# Substitutions at the interface of a two-helix minibinder

The target, an HTH cro/C1-type domain-containing protein: MDKISLSTLGQHLQQLRTTRGWSLSQLASMAGIAKSNLSRLEQGNGNPTLDTLWRLAVHLEVPFGTLVAPISAPLDEDGVQVQLLDQGRDKPPVDVYWMRCAPWTERQAEAHTPGARENITVISGQLAVGPINAIQTVSAGETISFDADQMHSYRTEESWATLMMTIVYLRGEAPHT

The starting minibinder, 63 residues long: SEEEEIERIVERLVRSHIKGLKEILRRYTDLSEESVEAIARFVARVARDFLREFFREVFRRAR

Computed backbone of the complex, before any changes:
């Protein structure tokens, strides 16, 4: 992630935290990250993983897209790239993402926000995806849905996989006007 | 034409994705069909716009 995106993310993260009245220590403890790492991230100097960003969104009680919306660049980690395309403004909130997975990649994702459901369509390649106890292989043109508020994984073999992902936040509220 | 082929591929992918989305909304919410369709139209627009650009680039690089 470039420096401008890190600075923008850090300022936005701080705004979300302070608006909710949470101390640095409280959020760091709840998200399971060191207070110093959260402080660096808010200052624009961290290197957050996708899982760290997801945990922060969960404990801030916002859709992941709300946390990363100010960032114009894709989020990239170890062969996985995620890009927020847009967010719905109705209730329930929806986030629309583009995701790419390199060959021989496995990402084990922690539970998303309570009540989150994930809808994935594979655009190219093949992806083994879903809750840990219900992994399914999904080929180009096919769609799968699952409860994303549990541990789930994404795995590729010999080919790149690209996919469209919509996350529906069944317990989330639309942003206040 | 190439553009017609892109539109066919994109519309098929969008339809599949939107079907999955509508199933979630109908099964897990009390939304009216009008509301389900409104959310689906939003997601379809976002997906269609992005996938058109994606496939135009794919075909451009294949030449």
């Amino acid at each position: 992630m470039d420096k401008i995106s890190l600075s923008t993310l850090g300022q936005h993260l701080q705004q979300l935290r302070t608006t909710r009245g949470w101390s640095l220590s409280q959020l760091a403890s709840m998200a399971g990250i060191a207070k110093s790492n959260l402080s660096r991230l808010e200052q624009g100097n961290g290197n957050p993983t996708l899982d760290t960003l997801w945990r922060l969104a969960v404990h801030l009680e916002v859709p992941f897209g709300t946390l990363v919306a100010p960032i114009s660049a894709p989020l990239d980690e170890d062969g996985v790239q995620v890009q927020l395309l847009d967010q719905g403004r109705d209730k329930p909130p929806v986030d629309v993402y583009w995701m790419r997975c390199a060959p021989w990649t496995e990402r084990q994702a922690e539970a998303h926000t309570p009540g989150a459901r994930e809808n994935i369509t594979v655009i190219s390649g093949q992806l083994a995806v879903g809750p840990i106890n219900a992994i399914q292989t999904v080929s180009a043109g096919e769609t799968i849905s699952f409860d994303a508020d549990q541990m789930h994984s994404y795995r590729t073999e010999e080919s790149w996989a690209t996919l469209m992902m919509t996350i529906v936040y069944l317990r989330g509220e639309a942003p206040h006007t | 034409s190439e553009e017609e082929e892109i539109e066919r591929i994109v519309e098929r992918l969008v339809r599949s994705h939107i079907k999955g989305l509508k199933e979630i909304l109908r099964r897990y919410t009390d939304l009216s069909e009008e509301s389900v369709e409104a959310i689906a139209r939003f997601v379809a627009r976002v997906a269609r716009d992005f996938l058109r650009e994606f496939f135009r680039e794919v075909f451009r690089r294949a030449r």

The site consists mostly of β-strands. Binder helix 1 runs along target Arg117, Asn119, Thr121 and Thr143, while helix 2 covers a more hydrophobic surface formed by target Leu85, Val94, Val96, Trp98, Ile123 and Met164. Throughout, residues numbered up to 63 are the binder's, and higher numbers are the target's. All structures and binding effects here are computed predictions, not experimental measurements.

## The Trp98 patch and the polar strand

Step 1 applies Phe50Val and Phe54Tyr to helix 2 of the starting design. Both phenylalanines contact target Trp98, and Phe50 also meets Leu85. Predicted affinity increases greatly, and this variant becomes the current lead. Val50 keeps the same partners, while Tyr54 extends to Ile123 and Thr162. A smaller neighbor may let the tyrosine settle across the sheet, although neither substitution is tested alone.

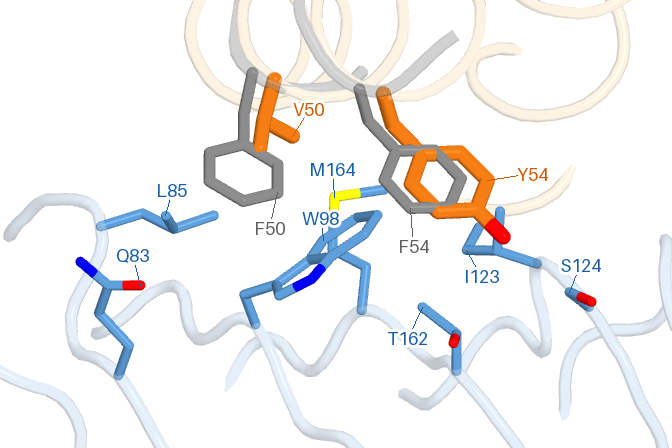
Phe50Val and Phe54Tyr near target Leu85, Trp98 and Ile123, with old side chains gray, new ones orange and target residues blue. Here and below, any dashes link polar atoms that lie close in one sampled model; the text goes by what most predictions agree on, which may be fewer bonds.

Step 2 makes Ile24His and Tyr28Asp in helix 1. Ile24 lies against target Arg117, Asn119, Ser145 and Val168, and Tyr28 against Arg117 and Leu170. Predicted affinity is about the same, so the lead stands. His24 hydrogen-bonds to Asp147 and the Phe146 backbone, whereas Asp28 only grazes Arg117. New polar contacts may offset lost hydrophobic ones.

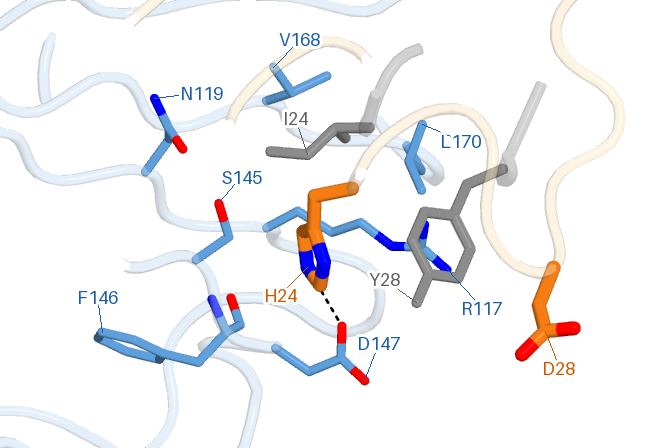
Ile24His and Tyr28Asp near target Arg117, Phe146, Asp147 and Leu170.

Step 3 pairs His17Ile with Phe42Gln. His17 hydrogen-bonds to target Asn119, Thr121 and Thr166, and Phe42 covers Asp86, Gln87, Gly88 and Val94. The variant is predicted to bind worse and is dropped. Ile17 retains a backbone hydrogen bond to Asn119 but cannot form the side-chain bonds, and Gln42 trades the ring's packing for a hydrogen bond to Asp86. Either loss could be responsible.

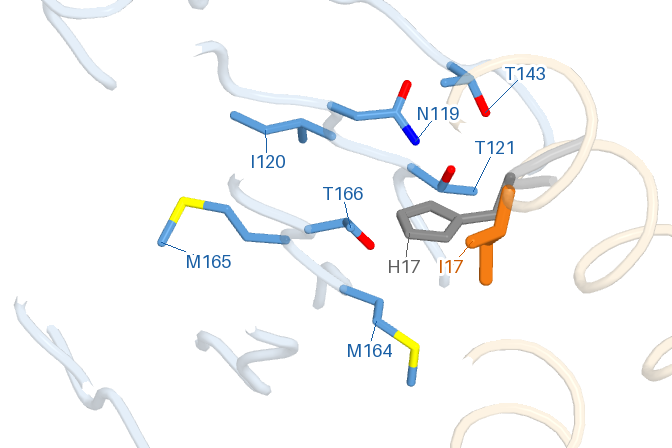
His17Ile near target Asn119, Thr121 and Thr166.

Step 4 introduces Val50Leu and Tyr54Leu, where Val50 touches target Leu85 and Trp98, and Tyr54 spans Trp98, Ile123 and Thr162. Predicted affinity decreases sharply. Leu50 keeps the valine's partners, but Leu54 scarcely reaches the target and binder Leu51 loses Trp98. Removal of the aromatic ring seems the likelier cause.

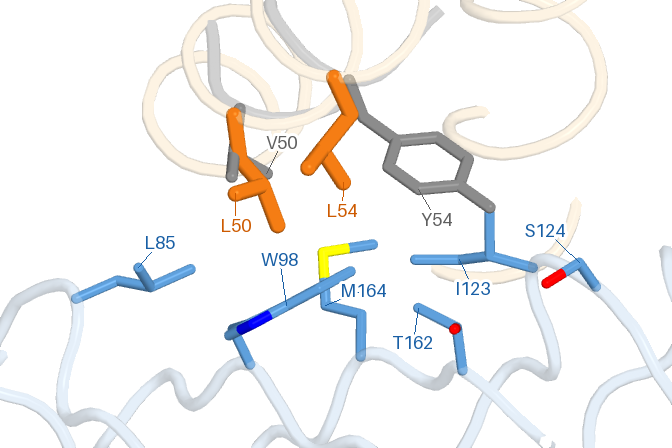
Val50Leu and Tyr54Leu beside target Leu85, Trp98 and Ile123.

In step 5, His17Phe replaces the hydrogen-bonding histidine, and Leu25Gln replaces a leucine resting on target Pro92. This design is predicted to bind much worse. The binder shifts, Gln25 finds no stable partner, and Phe17 contacts Thr121 and Thr166 without hydrogen-bonding to them. A ring alone probably cannot replace histidine's polar nitrogens, though Gln25 may share the cost.

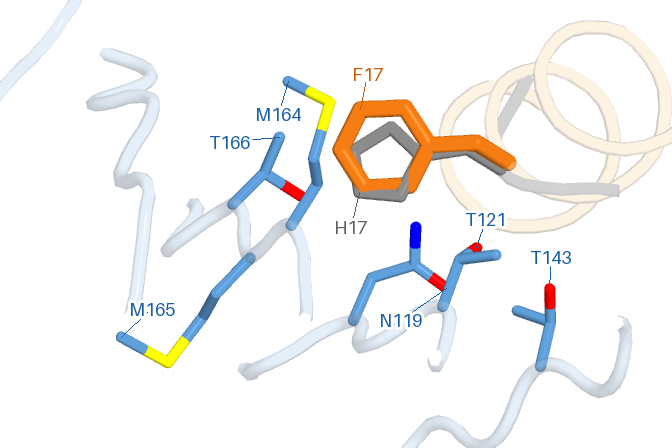
His17Phe near target Asn119, Thr121 and Thr166, with the earlier binder overlaid on the variant.

Step 6 combines Tyr54Thr with Phe55Trp. Both original rings contact target Ile123, and Tyr54 also meets Trp98 and Thr162. A large decrease in predicted affinity follows. Thr54 retains only Trp98, and Trp55 merely brushes Ile123, suggesting that this end of the helix covers too little of the patch.

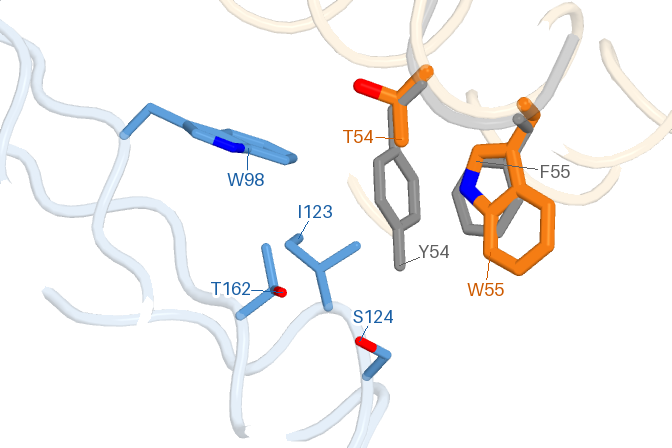
Tyr54Thr and Phe55Trp beside target Trp98, Ile123 and Thr162.

Step 7 combines Asp49Lys with Phe55Trp. Asp49 has no consistent target partner, and Phe55 rests on Ile123. Predicted affinity increases, and both substitutions join the current lead. Trp55 lies against Ile123, while Lys49 stays free of the target. The larger ring or the altered charge may help, but the contacts do not distinguish them. In this lead, Tyr54 hydrogen-bonds to Ser124. The result also points to Tyr54Thr as the likely liability in step 6.

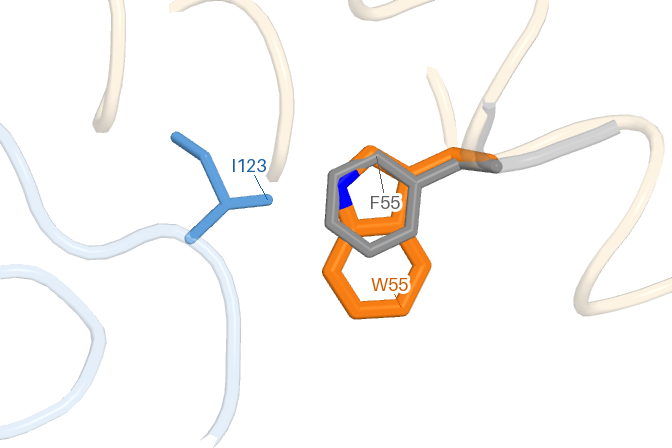
Phe55Trp beside target Ile123.

## Around Pro92, Arg117 and Ile123

Step 8 makes Leu13Ser and Leu25Phe, replacing leucines that contact target Ile123 and Pro92, respectively. Predicted affinity hardly moves, and neither substitution is kept. Ser13 makes only glancing contact, while Phe25 reaches Val168 as well as Pro92, so a loss and a gain may cancel.

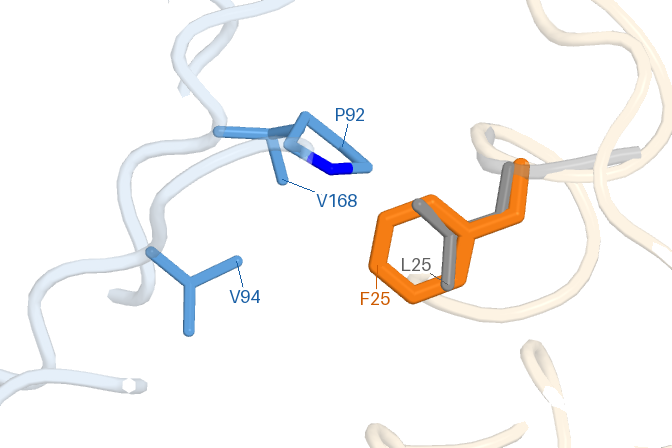
Leu25Phe near target Pro92, Val94 and Val168.

Step 9 introduces Tyr28Glu and Ile39Leu. Tyr28 lies along target Arg117 and Leu170, and Ile39 in helix 2 touches Val94. The variant is predicted to bind about as well as the current lead, which stays. Glu28 forms a salt bridge with Arg117 but also approaches Asp147, whose negative charge may erase the benefit. Leu39 adds contact with Pro92.

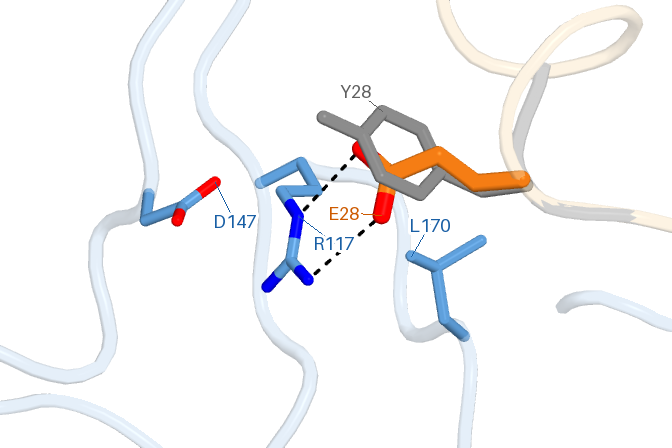
Tyr28Glu near target Arg117, Asp147 and Leu170.

Step 10 pairs Thr29Ile with Ile39Leu. Thr29, in the binder's loop, skims target Pro92 and Leu170, while Ile39 meets Val94. Predicted affinity is essentially unchanged, and the pair is set aside. Ile29 makes no lasting contact, and Leu39 again adds Pro92, apparently to little effect.

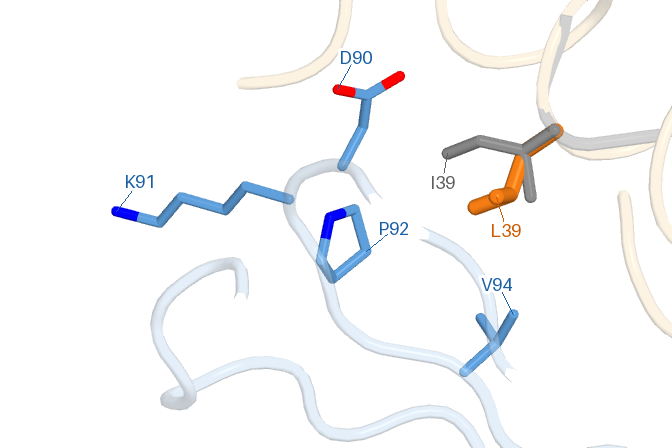
Ile39Leu near target Pro92 and Val94.

Step 11 makes Tyr28Lys and Leu51Trp. Tyr28 contacts target Arg117 and Leu170, and Leu51 in helix 2 sits against Trp98 and Ile123. Predicted affinity decreases steeply. Lys28 puts a positive charge beside Arg117, while Trp51 keeps the leucine's partners and adds Met164. Charge repulsion, crowding by the indole, or both could account for the drop.

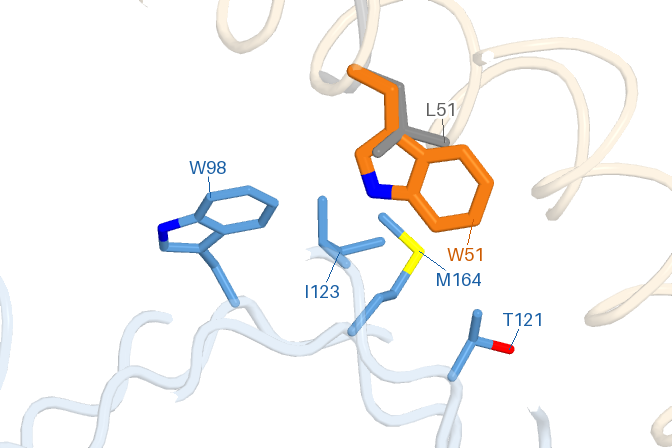
Leu51Trp among target Trp98, Ile123 and Met164.

## The central sheet and the binder's exposed surface

Step 12 introduces Asp30Gly in the loop and Glu53Ala in helix 2, where neither acidic residue consistently touches the target. No appreciable change in predicted affinity results, and the lead is retained. The replacements also stay off the interface, which probably explains the tolerance.

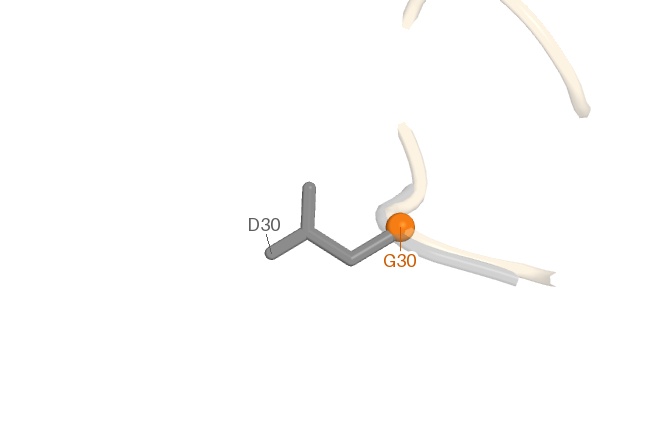
Asp30Gly, with no target residue close enough to be drawn.

Step 13 makes Val46Ile and Val50Thr. Val46 contacts target Leu85, Asp86 and Val96, and Val50 contacts Leu85 and Trp98. Predicted affinity holds level, so both valines stay. The new residues preserve those partners, and Thr50 adds Met164. Like valine, both are β-branched and probably fill the space similarly.

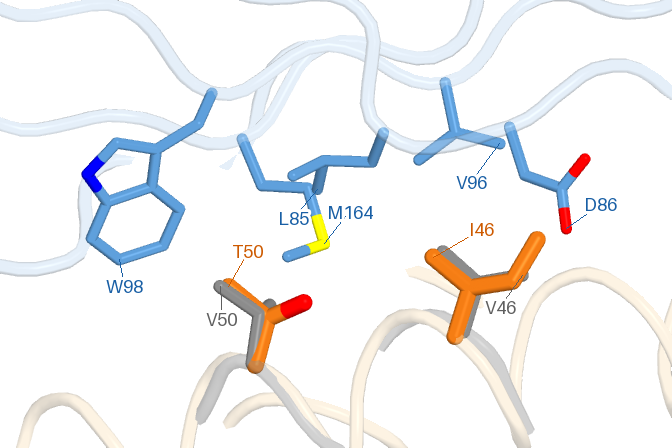
Val46Ile and Val50Thr near target Leu85, Val96, Trp98 and Met164.

Step 14 combines Gly20Arg with Ala47Glu. Gly20 in helix 1 lightly touches target Asn119, and Ala47 in helix 2 faces Met164. The variant is predicted to bind far worse. No reliable bound arrangement emerges, so its contacts cannot be read. Long, charged side chains plausibly do not fit where the helices approach the sheet closely, but either substitution might suffice.

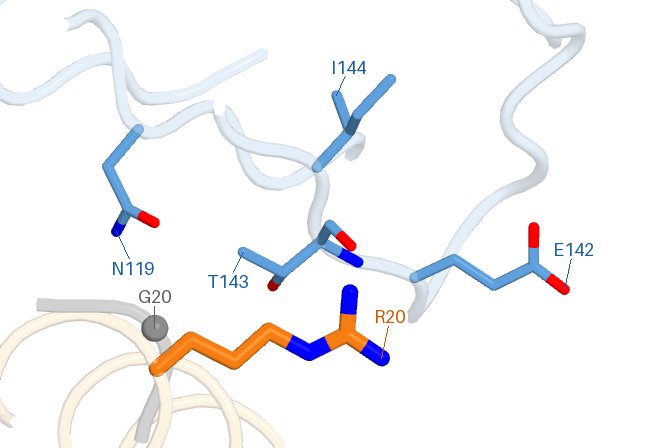
Gly20Arg near target Asn119, Glu142 and Thr143, with the variant overlaid on the earlier design's pose.

Step 15 makes Ser35Glu and Arg41Ala at helix 2 positions lacking regular target contact. Predicted affinity remains about the same, and neither is adopted. Glu35 and Ala41 likewise find no partner, suggesting that this change in surface charge matters little.

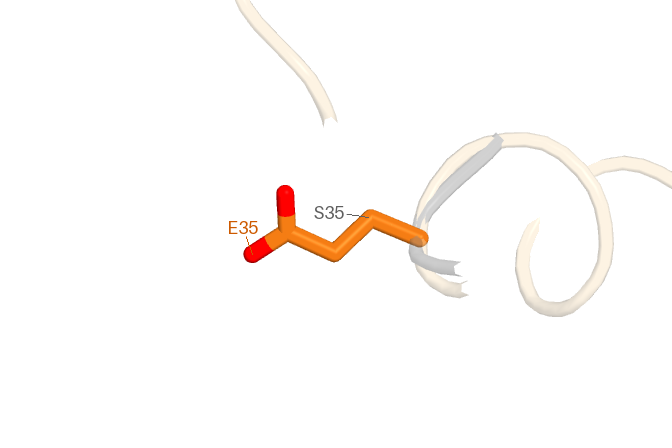
Ser35Glu, with no target residue near enough to show.

Step 16 pairs Ser35Glu, off the interface, with Val46Thr, where valine meets target Leu85, Asp86 and Val96. The design is predicted to bind comparably and is not carried forward. Thr46 keeps Leu85 and Val96, probably because its shape resembles valine's.

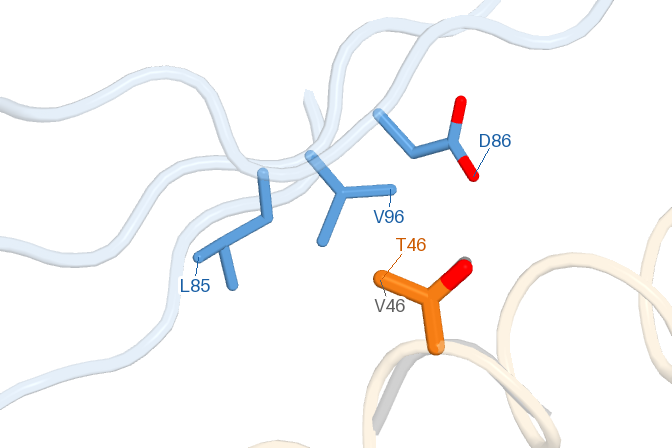
Val46Thr near target Leu85, Asp86 and Val96.

## The flanks at Pro92 and Trp98

Step 17 introduces Leu25Glu and Phe42Met. Leu25 rests on target Pro92, and Phe42 covers Asp86 through Gly88 and Val94. Predicted affinity decreases greatly. The binder moves on the sheet, Glu25 loses Pro92, and Met42 makes only faint contacts. As in step 3, a flexible chain may be a poor replacement for the flat ring, and as in step 5, a polar residue may not suit position 25.

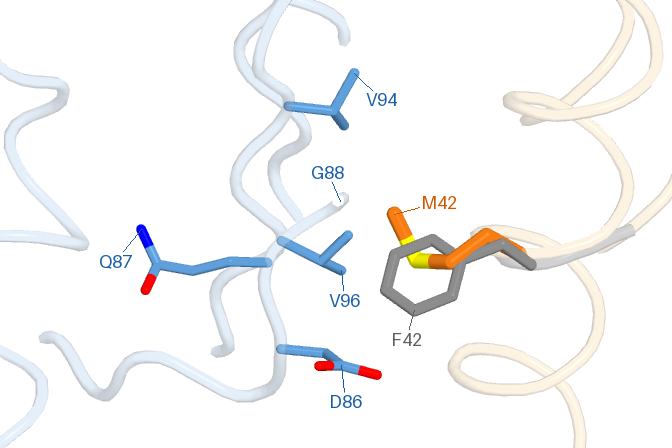
Phe42Met near target Asp86, Gln87, Gly88 and Val94.

Step 18 makes Leu25Ile and Tyr54Asn. Leu25 touches target Pro92, while Tyr54 contacts Trp98 and Ile123 and hydrogen-bonds to Ser124. Predicted affinity shows little change, leaving the lead in place. Ile25 loses Pro92, Asn54 keeps only Trp98, and binder Ser16 and Trp55 also lose contacts. However, binder Glu57 gains a salt bridge to Arg100 and hydrogen bonds to Ser124 and Thr162. This compensation, absent with Leu54 or Thr54, may explain why losing the tyrosine is tolerated here.

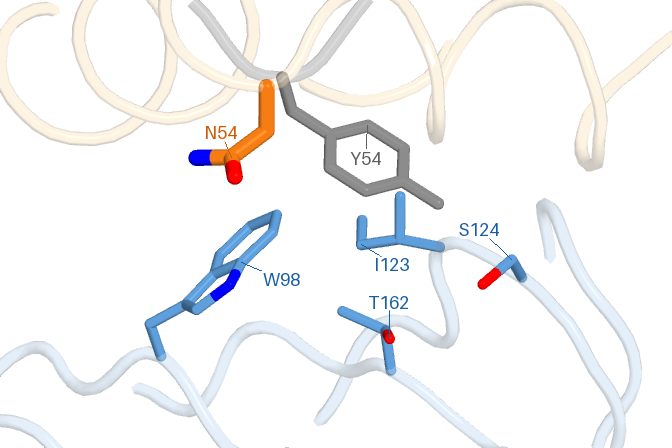
Tyr54Asn beside target Trp98, Ile123, Ser124 and Thr162.

Step 19 combines Leu31Arg with Val50Leu. Loop residue Leu31 grazes target Lys91 and Pro92, and Val50 meets Leu85 and Trp98. Predicted affinity is similar, and the current lead remains. Arg31 forms a salt bridge with Asp90 and a hydrogen bond to the Lys91 backbone, perhaps too exposed to add much. Leu50 keeps the valine's partners, supporting the inference that Tyr54Leu drives the loss in step 4.

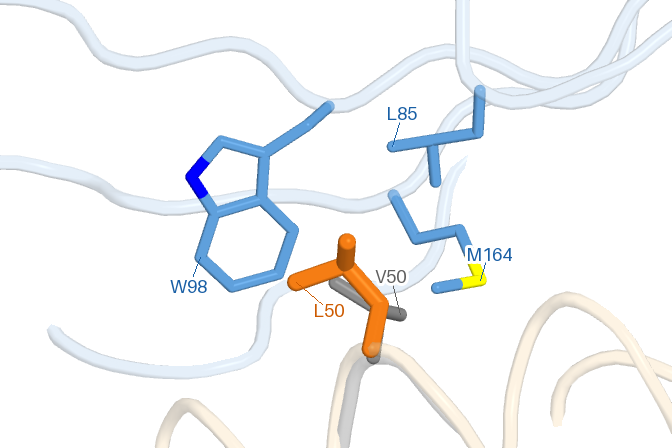
Val50Leu near target Leu85, Trp98 and Met164.

## The whole interface

The best design is the lead from step 7. It carries Asp49Lys, Phe50Val, Phe54Tyr and Phe55Trp, and is predicted to bind far better than the start.

Its sequence: SEEEEIERIVERLVRSHIKGLKEILRRYTDLSEESVEAIARFVARVARKVLREYWREVFRRAR

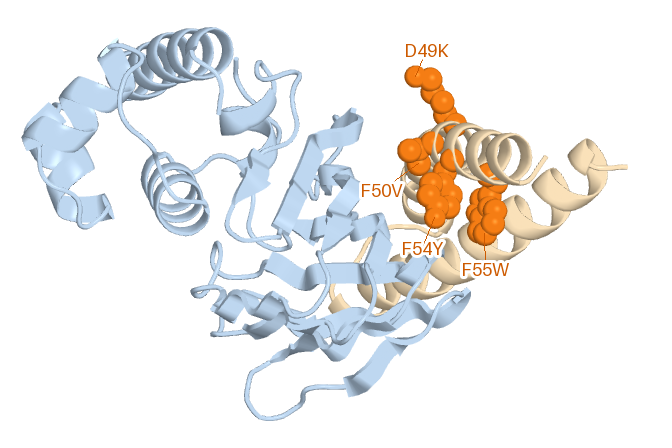
The final complex, with the target pale blue, the binder pale orange and side chains that differ from the start as orange spheres.

On helix 1, the predictions favor a polar center with hydrophobic support. His17 hydrogen-bonds to target Asn119, Thr121 and Thr166, and Ser16 to Gly141 and Thr143. Position 25 is best kept hydrophobic, whereas positions 24 and 28 accept some polar replacements.

On helix 2, they favor phenylalanine at 42 over Asp86 through Gly88, modest aliphatic side chains or threonine at 46 and 50, and Leu51, Tyr54 and an aromatic residue at 55 around Trp98 and Ile123. Exposed positions 30, 35, 41 and 53 appear tolerant, and added peripheral salt bridges bring no net predicted gain.

The predictions disfavor nonpolar replacements for His17, glutamine or glutamate at 25, loss of the Phe42 ring, and loss of Tyr54 without compensating contacts. They also disfavor long charged residues at 20 and 47, and lysine at 28 together with tryptophan at 51. Because the substitutions come in pairs, each single-position preference remains an inference.